Biochemist: Which surface does the antibody Fv cover? The target is a UVR domain-containing protein from Pentapetalae, possibly just one domain of it.

Target: MTRIRSIKEEIDGVNEDMEAAERAYDLSRAAELKYGTLMSLQRHLGEAEKNLSEYRKSGKYFLREEVTDLDIAEIVNK

Starting Fv: VH: EVQLVESGGGLVQPGGSLRLSCAASGYTFTDYMIHWVRQAPGKGLEWIGGIEPKVGVTIFSPKFKGRFTISADTSKNTAYLQMNSLRAEDTAVYYCARVNDEYALAYWGQGTLVTVSS VL: DIQMTQSPSSLSASVGDRVTITCRASSSYLYLDVHWYQQKPGKAPKLLIYSTSNLQSGVPSRFSGSRSGTDFTLTISSLQPEDFATYYCQQDYSGFTFGQGTKVEIK

A model of the two together, with the target as the first chain:
């Protein structure tokens, strides 16, 4: 959950930046965020959600609990 | 079958202009971005910009913003690269490419050569 | 925009060798992804790996991709004759930038 939550927080930040760019009429910046950064984050979110679903289906008891702790602590690439 | 065909390349003098076309077929044109990528002889790939054809929004490498423009005609399933104030260093093969659902450039045209020479 | 620096610029290898190509990103974004392309002379680039580690349809399983920090790696586990080509990485998180390419040649 921490990895998914972390990605969602990044998406929220990008959406705020897009809205700020739109208010400033910086349409080039808004488009860069929409069609670059946001799309990249949405790919990561989809992958993280798929991985969580696969862990739950596998019945890996240890991984379910560790995935929750790792998602909260989020050590990978931080 | 997804196909992209570039056309409009050729010899042009420095300071001149040229419009390249990217004719798309085999998919719903407005569903996917199209990007332009160039490659100078013996050099690497260089991203120019892209277009979301449904609404006509463009993004550009800072290097090309202002000299090059990208447009699309959804009635012809065609994207365009307008190049102005051409220089010798703009000599390259120009590709158009379409993204897949993961926004990677999965489909490429054959390329069209632009030569800028006096 | 994020710059991608590929290493090596070229390498010589024999059929059957394990080949590793690295792209280093200029900025450390947690959710940065890289796509990998193969290009043979006179041909358009071909997508190999998308989103760092996902194999494009029709690409042999000897190709793989991974990330460690700001370093993204393309690996060819057992080089085949058809793998002698130039390889490019590309990011699309901030701008859309290619690495400068790595040429893989016959030893």
């Amino acid at each position: 959950m921490t990895r998914i939550r972390s990605i969602k927080e990044e998406i929220d930040g990008v959406n705020e930046d897009m809205e700020a760019a739109e208010r400033a009429y910086d349409l080039s910046r808004a488009a860069e965020l929409k069609y670059g950064t946001l799309m990249s984050l949405q790919r990561h979110l989809g992958e993280a959600e798929k991985n969580l679903s696969e862990y739950r289906k596998s019945g890996k008891y240890f991984l379910r609990e560790e995935v929750t702790d790792l998602d909260i602590a989020e050590i990978v690439n931080k | 079958e997804v196909q992209l065909v570039e056309s409009g390349g050729g010899l042009v003098q420095p300071g001149g202009s040229l419009r390249l076309s990217c004719a798309a077929s085999g998919y719903t044109f407005t569903d996917y971005m199209i990007h332009w990528v160039r490659q100078a002889p013996g050099k690497g790939l260089e991203w120019i910009g892209g277009i979301e054809p449904k609404v006509g929004v463009t993004i550009f490498s800072p290097k090309f913003k202002g000299r090059f423009t990208i447009s699309a005609d959804t009635s012809k399933n065609t994207a365009y690269l307008q190049m102005n104030s051409l220089r010798a260093e703009d000599t390259a093969v120009y590709y158009c490419a379409r993204v897949n659902d993961e926004y990677a450039l999965a489909y490429w045209g054959q390329g069209t050569l632009v030569t800028v020479s006096s | 925009d994020i710059q991608m620096t590929q290493s090596p610029s070229s390498l010589s290898a024999s059929v059957g060798d394990r080949v590793t190509i690295t792209c280093r990103a200029s900025s450390s974004y947690l959710y940065l992804d890289v796509h990998w392309y193969q290009q043979k002379p006179g041909k358009a680039p071909k997508l190999l790996i998308y989103s760092t580690s996902n194999l494009q349809s029709g690409v042999p399983s000897r190709f793989s991709g991974s990330r460690s920090g700001t370093d993204f790696t393309l690996t060819i586990s057992s080089l085949q004759p058809e793998d002698f080509a130039t390889y490019y990485c590309q990011q699309d998180y901030s701008g859309f930038t290619f690495g400068q390419g790595t040429k893989v040649e016959i030893k």

Structural biologist: A helical surface, with the heavy chain around target Tyr35 and Met39, the light chain around Ile7, Leu41 and His44, and both meeting at Arg43. Numbering is sequential along each chain, and I label antibody residues heavy-chain or light-chain. All structures and outcomes are computed, with a model's interface score deciding each comparison in place of an experiment.

Biochemist: What happens with heavy-chain V57F plus light-chain D33L and S51E?

Structural biologist: Heavy-chain Val57 rests on target Tyr35. Light-chain Asp33 pairs with target Arg43 and hydrogen-bonds to His44, while light-chain Ser51 also bonds to Arg43. Predicted affinity is far lower, and no reliable pose emerges. Disturbing the arginine's polar partners is a plausible cause, though the mutations cannot be separated.

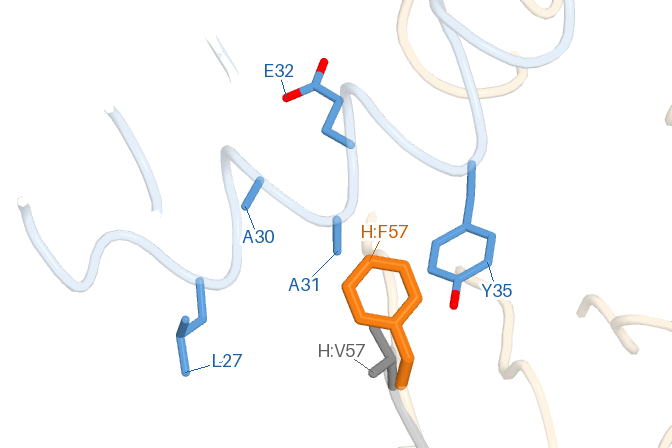
Heavy-chain V57F overlaid on the earlier pose, with the old side chain gray, the new orange, and target residues including Ala31 and Tyr35 blue. Only one of the repeated predictions is pictured each time, with dashes for its possible hydrogen bonds; the text goes by what most predictions agree on, which may be fewer bonds.

Biochemist: And light-chain Y93D?

Structural biologist: The tyrosine lies against target Thr37, Ser40 and Leu41, with backbone hydrogen bonding to Thr37. This variant is predicted to bind far more weakly than the start. Its placement is uncertain, but a short, charged aspartate probably cannot replace the ring's packing.

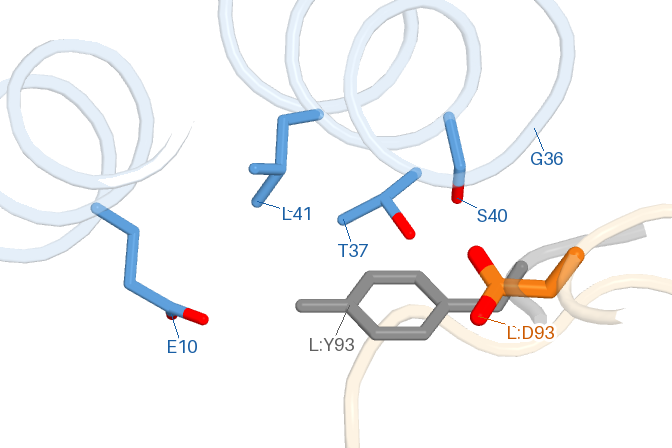
Light-chain Y93D with target Thr37, Ser40 and Leu41.

Biochemist: What about heavy-chain E52Y, V55P and Y103I?

Structural biologist: Heavy-chain Glu52 contacts target Tyr35, which heavy-chain Val55 only grazes, and heavy-chain Tyr103 meets target Met39. The combination is inferior by the score, so the start remains the incumbent. Without a dependable pose, the contacts cannot tell us why.

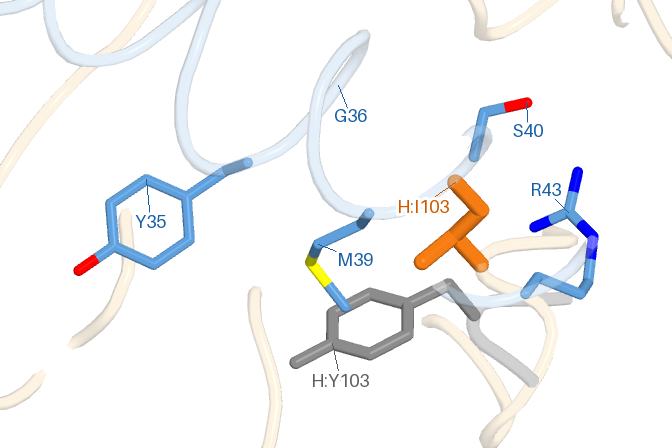
Heavy-chain Y103I with target Tyr35, Met39 and Arg43.

Biochemist: How do light-chain L30R and G95L fare?

Structural biologist: Light-chain Leu30 just brushes target Ser6, and light-chain Gly95 has no consistent contact. The pair is expected to enhance affinity and becomes the incumbent. The new arginine hydrogen-bonds to Ser6, the new leucine lies against target Glu32, and light-chain Tyr93 gains a bond to target Glu10. Both positions now engage the target, so either could contribute.

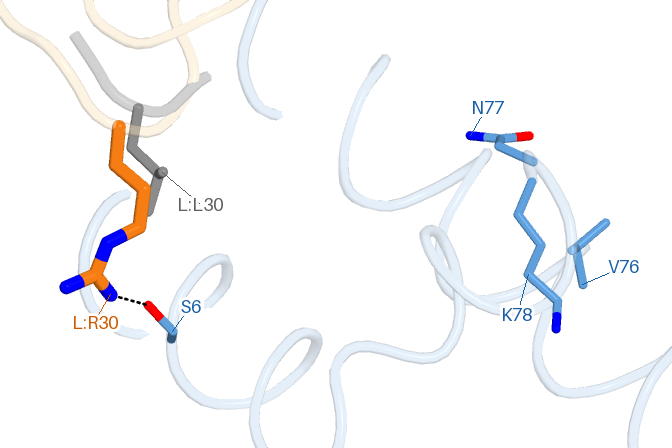
Light-chain L30R with target Ser6, Val76, Asn77 and Lys78.

Biochemist: What does light-chain Y31F do?

Structural biologist: This tyrosine nestles among target Arg3, Ser6, Ile7, Glu10, Leu41 and His44, with a hydrogen bond to Ser6 and a backbone one to His44. Predicted affinity is about the same, and the incumbent stays. Phenylalanine keeps everything except the Ser6 bond, while light-chain Asp92 gains one to target Ser40. The ring seems to matter more than its hydroxyl.

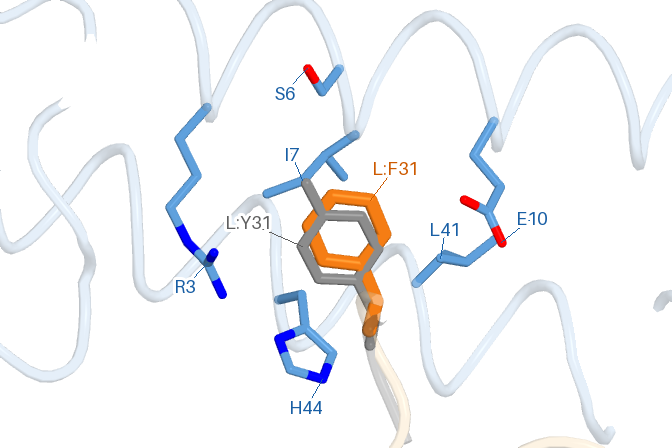
Light-chain Y31F with target Ser6, Ile7, Leu41 and His44.

Biochemist: And heavy-chain A104I?

Structural biologist: The alanine makes no lasting contact with the target. The variant is predicted to bind more tightly and is carried forward. Isoleucine reaches target Arg43, light-chain His35 gains a hydrogen bond to that arginine, and light-chain Ser51 gains one to target Glu47. Heavy-chain Tyr103 leaves Arg43, and light-chain Tyr93 loses its backbone-to-backbone bond with target Thr37. The larger hydrophobic group probably helps hold the arginine among its polar partners.

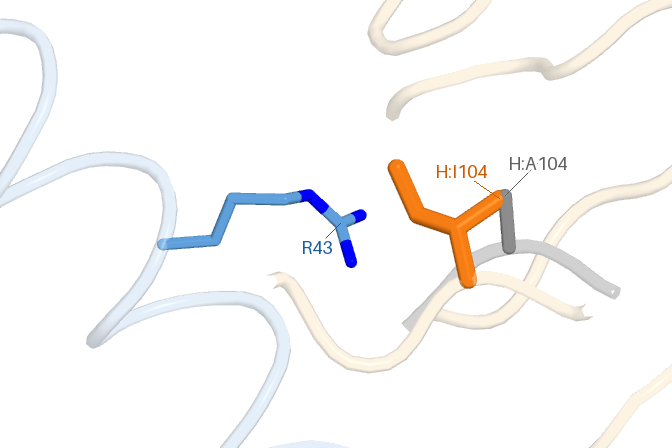
Heavy-chain A104I with target Arg43.

Biochemist: What about its neighbour, heavy-chain Y103V?

Structural biologist: The tyrosine leans on target Met39. The score hardly moves, so the mutation is not kept. Valine still touches Met39, and light-chain Tyr93 recovers its backbone bond with target Thr37. An aromatic ring appears unnecessary here.

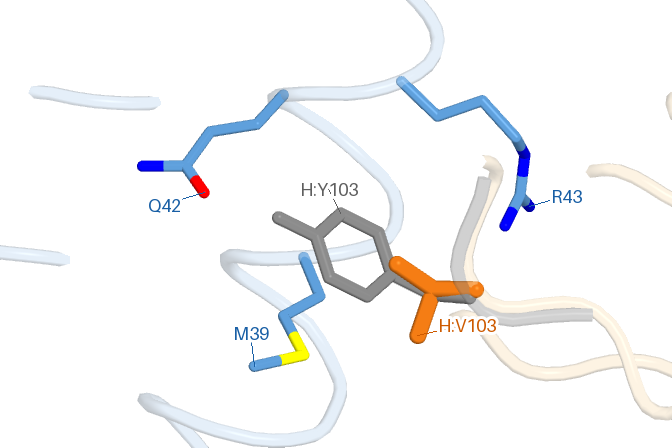
Heavy-chain Y103V with target Met39, Gln42 and Arg43.

Biochemist: How does light-chain L95R compare?

Structural biologist: The leucine sits against target Glu32. Predicted binding is essentially unchanged, and leucine stays. Arginine keeps that packing and adds a salt bridge, but among other shifts, heavy-chain Val57 and Ile59 leave target Tyr35, and heavy-chain Lys65 loses its bond to target Ser28. Gains and losses may cancel.

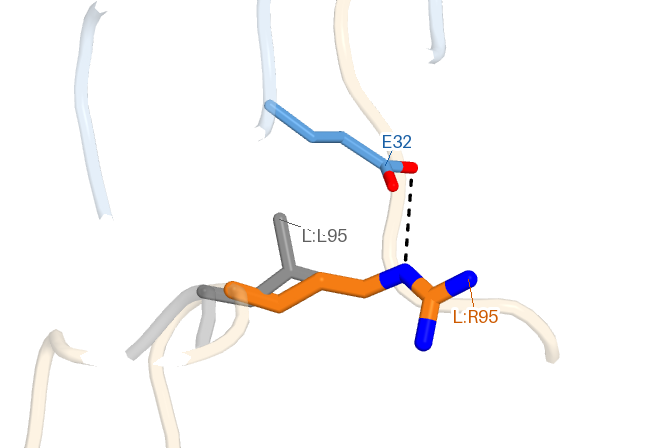
Light-chain L95R with target Glu32.

Biochemist: What of heavy-chain E102Y and I104Y with light-chain R30S?

Structural biologist: Heavy-chain Glu102 and Ile104 both press against target Arg43, the former adding a backbone hydrogen bond, and light-chain Arg30 bonds to target Ser6. The set is expected to reduce affinity greatly. Heavy-chain Tyr102 preserves the old contacts, but heavy-chain Tyr104 and light-chain Ser30 disengage, and light-chain His35 loses Arg43. Poorer enclosure of that arginine may be responsible, though no mutation is isolated.

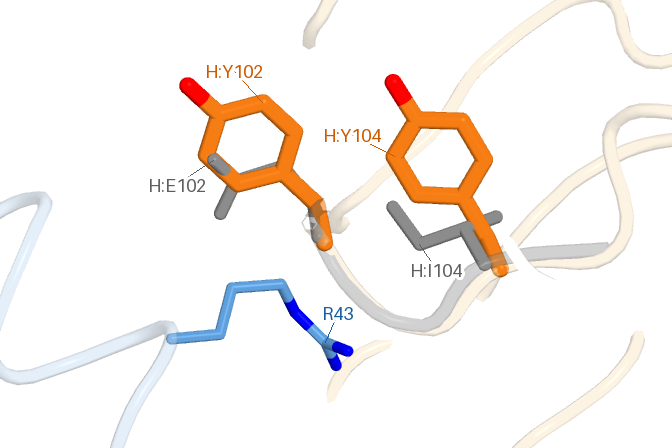
Heavy-chain E102Y and I104Y with target Arg43.

Biochemist: And heavy-chain E102L and L105M with light-chain Y31F?

Structural biologist: Heavy-chain Glu102 touches target Arg43 as before, heavy-chain Leu105 has no stable target contact, and light-chain Tyr31 fills the site around target Ile7 and Leu41. Predicted affinity is higher, making this the incumbent. Heavy-chain Leu102 retains the packing and backbone bond, heavy-chain Met105 stays off the target, and light-chain Phe31 gives up only the bond to target Ser6. Light-chain Phe96 picks up target Gly36. These small differences do not clearly explain the gain, and Y31F alone was neutral earlier.

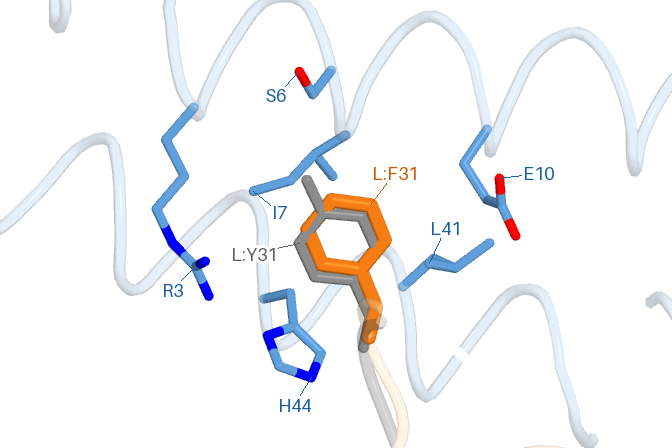
Light-chain Y31F with target Arg3, Ile7, Glu10 and Leu41.

Biochemist: What does light-chain N54R do?

Structural biologist: The asparagine scarcely reaches target Glu47. The variant is level by the score and is not adopted. Arginine lies along Glu47 and forms a salt bridge, while light-chain Ser51 loses its bond to target Arg43. That may be an even trade, and exposed ion pairs often add little because water competes for them.

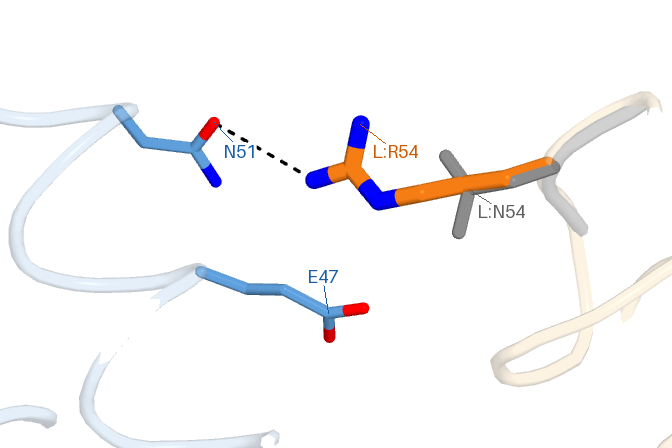
Light-chain N54R with target Glu47 and Asn51.

Biochemist: How about heavy-chain E52D and T58S with light-chain R30P?

Structural biologist: Heavy-chain Glu52 rests on target Tyr35, heavy-chain Thr58 skims target Ala31, and light-chain Arg30 bonds to target Ser6. Predicted affinity is similar, so the incumbent holds. Aspartate adds a hydrogen bond to Tyr35, serine remains marginal, and proline loses Ser6. Heavy-chain Lys65 also forms a salt bridge with target Glu32. The Ser6 bond seems either dispensable or compensated.

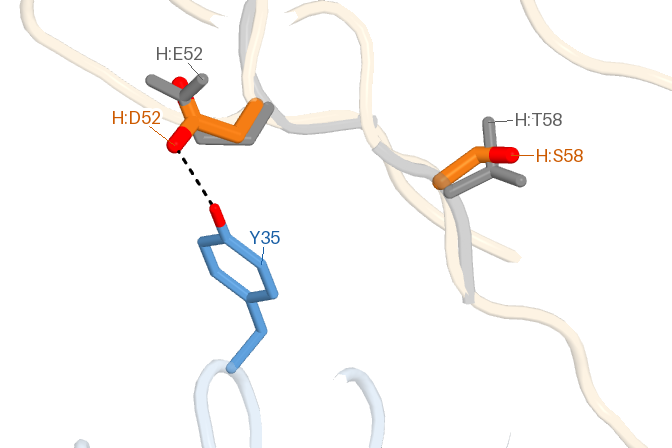
Heavy-chain E52D and T58S with target Tyr35.

Biochemist: And heavy-chain E52D alone?

Structural biologist: The glutamate touches target Tyr35 without hydrogen bonding. Shortening it leaves predicted binding about where it was, and the change is not retained. Aspartate both touches and bonds to Tyr35, and light-chain Tyr93 regains its backbone bond with target Thr37. The new bonds may merely replace bonds to water.

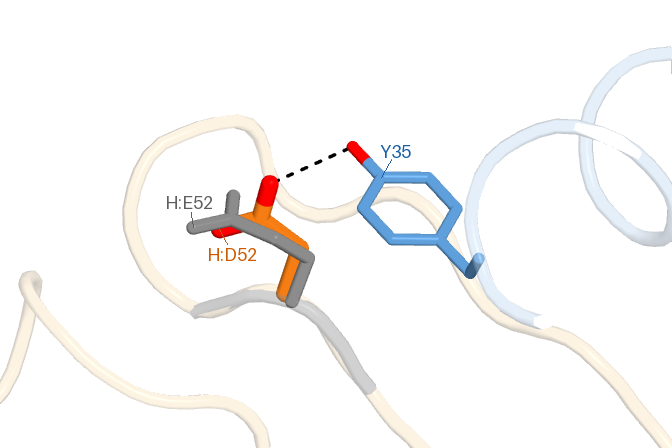
Heavy-chain E52D with target Tyr35.

Biochemist: What if heavy-chain E52D comes with light-chain S94Q?

Structural biologist: The glutamate again starts against target Tyr35, while light-chain Ser94 is at the fringe of target Thr37. The score shows no real change, leaving the incumbent in place. Aspartate makes its Tyr35 bond, and glutamine stays peripheral, so its extra length apparently offers little. Light-chain Tyr93 recovers the same backbone bond, while light-chain Phe96 slips off target Gly36.

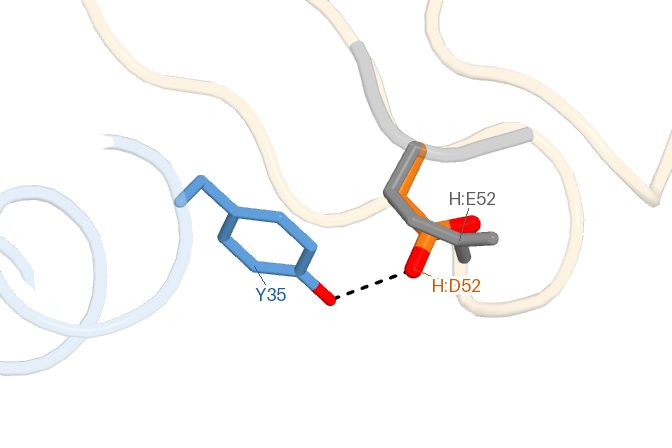
Heavy-chain E52D beside target Tyr35.

Biochemist: How do heavy-chain V57F and light-chain H35Y fare?

Structural biologist: Heavy-chain Val57 contacts target Tyr35, and light-chain His35 hydrogen-bonds to target Arg43. The pair is predicted to impair binding severely. Both replacements keep those interactions, and only the contact of light-chain Phe96 with target Gly36 disappears, so the contacts explain little. Crowding by either larger side chain is possible.

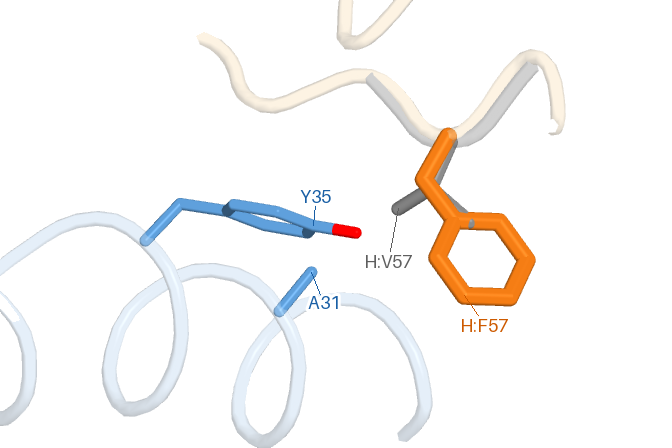
Heavy-chain V57F with target Ala31 and Tyr35.

Biochemist: What about heavy-chain M33D with light-chain F31S and D92L?

Structural biologist: Heavy-chain Met33 spans target Tyr35 and Met39, light-chain Phe31 occupies the site around target Ile7 and Leu41, and light-chain Asp92 forms a salt bridge with target Arg43. The variant is far inferior by the score and cannot be placed reliably. It removes hydrophobic packing groups and a complementary charge together, and any of these losses could matter.

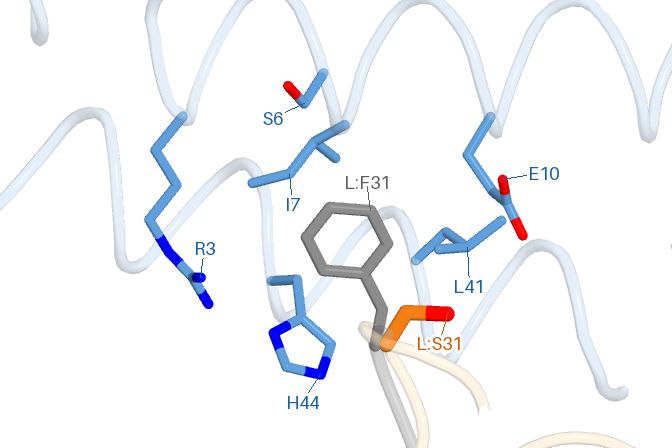
Light-chain F31S overlaid on the earlier pose, with target Ile7, Leu41 and His44.

Biochemist: And heavy-chain V57I with light-chain S51F and F96Q?

Structural biologist: Heavy-chain Val57 meets target Tyr35, light-chain Ser51 bonds to target Arg43, and light-chain Phe96 covers target Gly36. Predicted affinity is much lower. Isoleucine keeps Tyr35, glutamine loses Gly36, and the new phenylalanine lies against target Arg43 and Glu47 without the hydrogen bond. Arg43 also loses heavy-chain Ile104 and its salt bridge to light-chain Asp33. The ring may disrupt the arginine's surroundings, although the other mutations could share the blame.

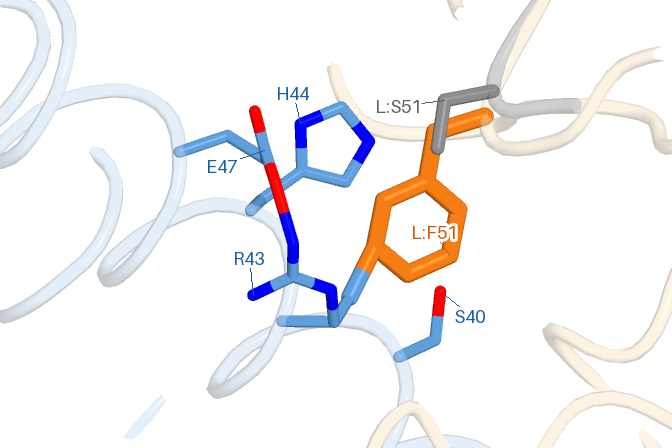
Light-chain S51F with target Arg43, His44 and Glu47.

Biochemist: Which design comes out best overall?

Structural biologist: The one carrying heavy-chain E102L, A104I and L105M with light-chain L30R, Y31F and G95L. It is predicted to bind far more tightly than the start, and its interface is modelled with confidence.

Final Fv: VH: EVQLVESGGGLVQPGGSLRLSCAASGYTFTDYMIHWVRQAPGKGLEWIGGIEPKVGVTIFSPKFKGRFTISADTSKNTAYLQMNSLRAEDTAVYYCARVNDLYIMAYWGQGTLVTVSS VL: DIQMTQSPSSLSASVGDRVTITCRASSSYRFLDVHWYQQKPGKAPKLLIYSTSNLQSGVPSRFSGSRSGTDFTLTISSLQPEDFATYYCQQDYSLFTFGQGTKVEIK

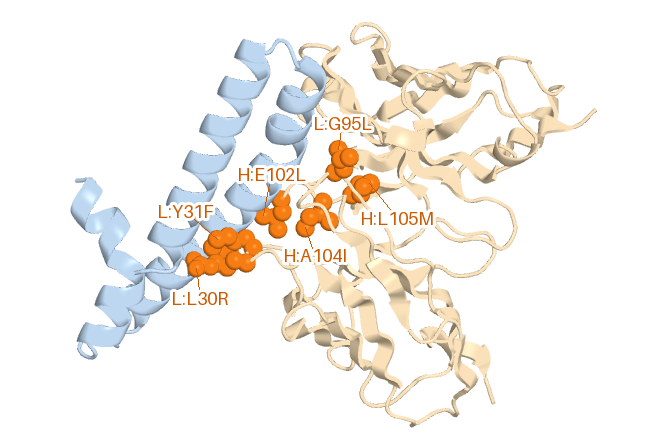
The final complex, with the target pale blue, the binder pale orange, and side chains that differ from the start as orange spheres.

Biochemist: So what does this target want from a binder?

Structural biologist: The predictions favor surrounding target Arg43 with acidic light-chain Asp33 and Asp92, hydrogen-bonding light-chain His35 and Ser51, and aliphatic heavy-chain Leu102 and Ile104. That isoleucine is the only gain traced to a single mutation.

They also favor aromatic rings at light-chain positions 31 and 93, against the patch around target Leu41, with the hydroxyl optional at 31. Heavy-chain Met33 and Val57 provide hydrophobic cover for target Tyr35, and light-chain Phe96 covers target Gly36. Light-chain Arg30 and Leu95 help as a pair. There is latitude for tyrosine or valine at heavy-chain 103, either acid at heavy-chain 52, and leucine or arginine at light-chain 95.

The predictions argue against aspartate at light-chain 93, and against combinations that strip the target arginine of an acidic partner or put larger rings at heavy-chain 104 or light-chain 35 or 51. Every variant enlarging heavy-chain Val57 also fares badly, though always alongside other mutations. Extra salt bridges at the edge bring no clear predicted benefit, so the priority is snug packing that leaves the polar partners of target Arg43 in place.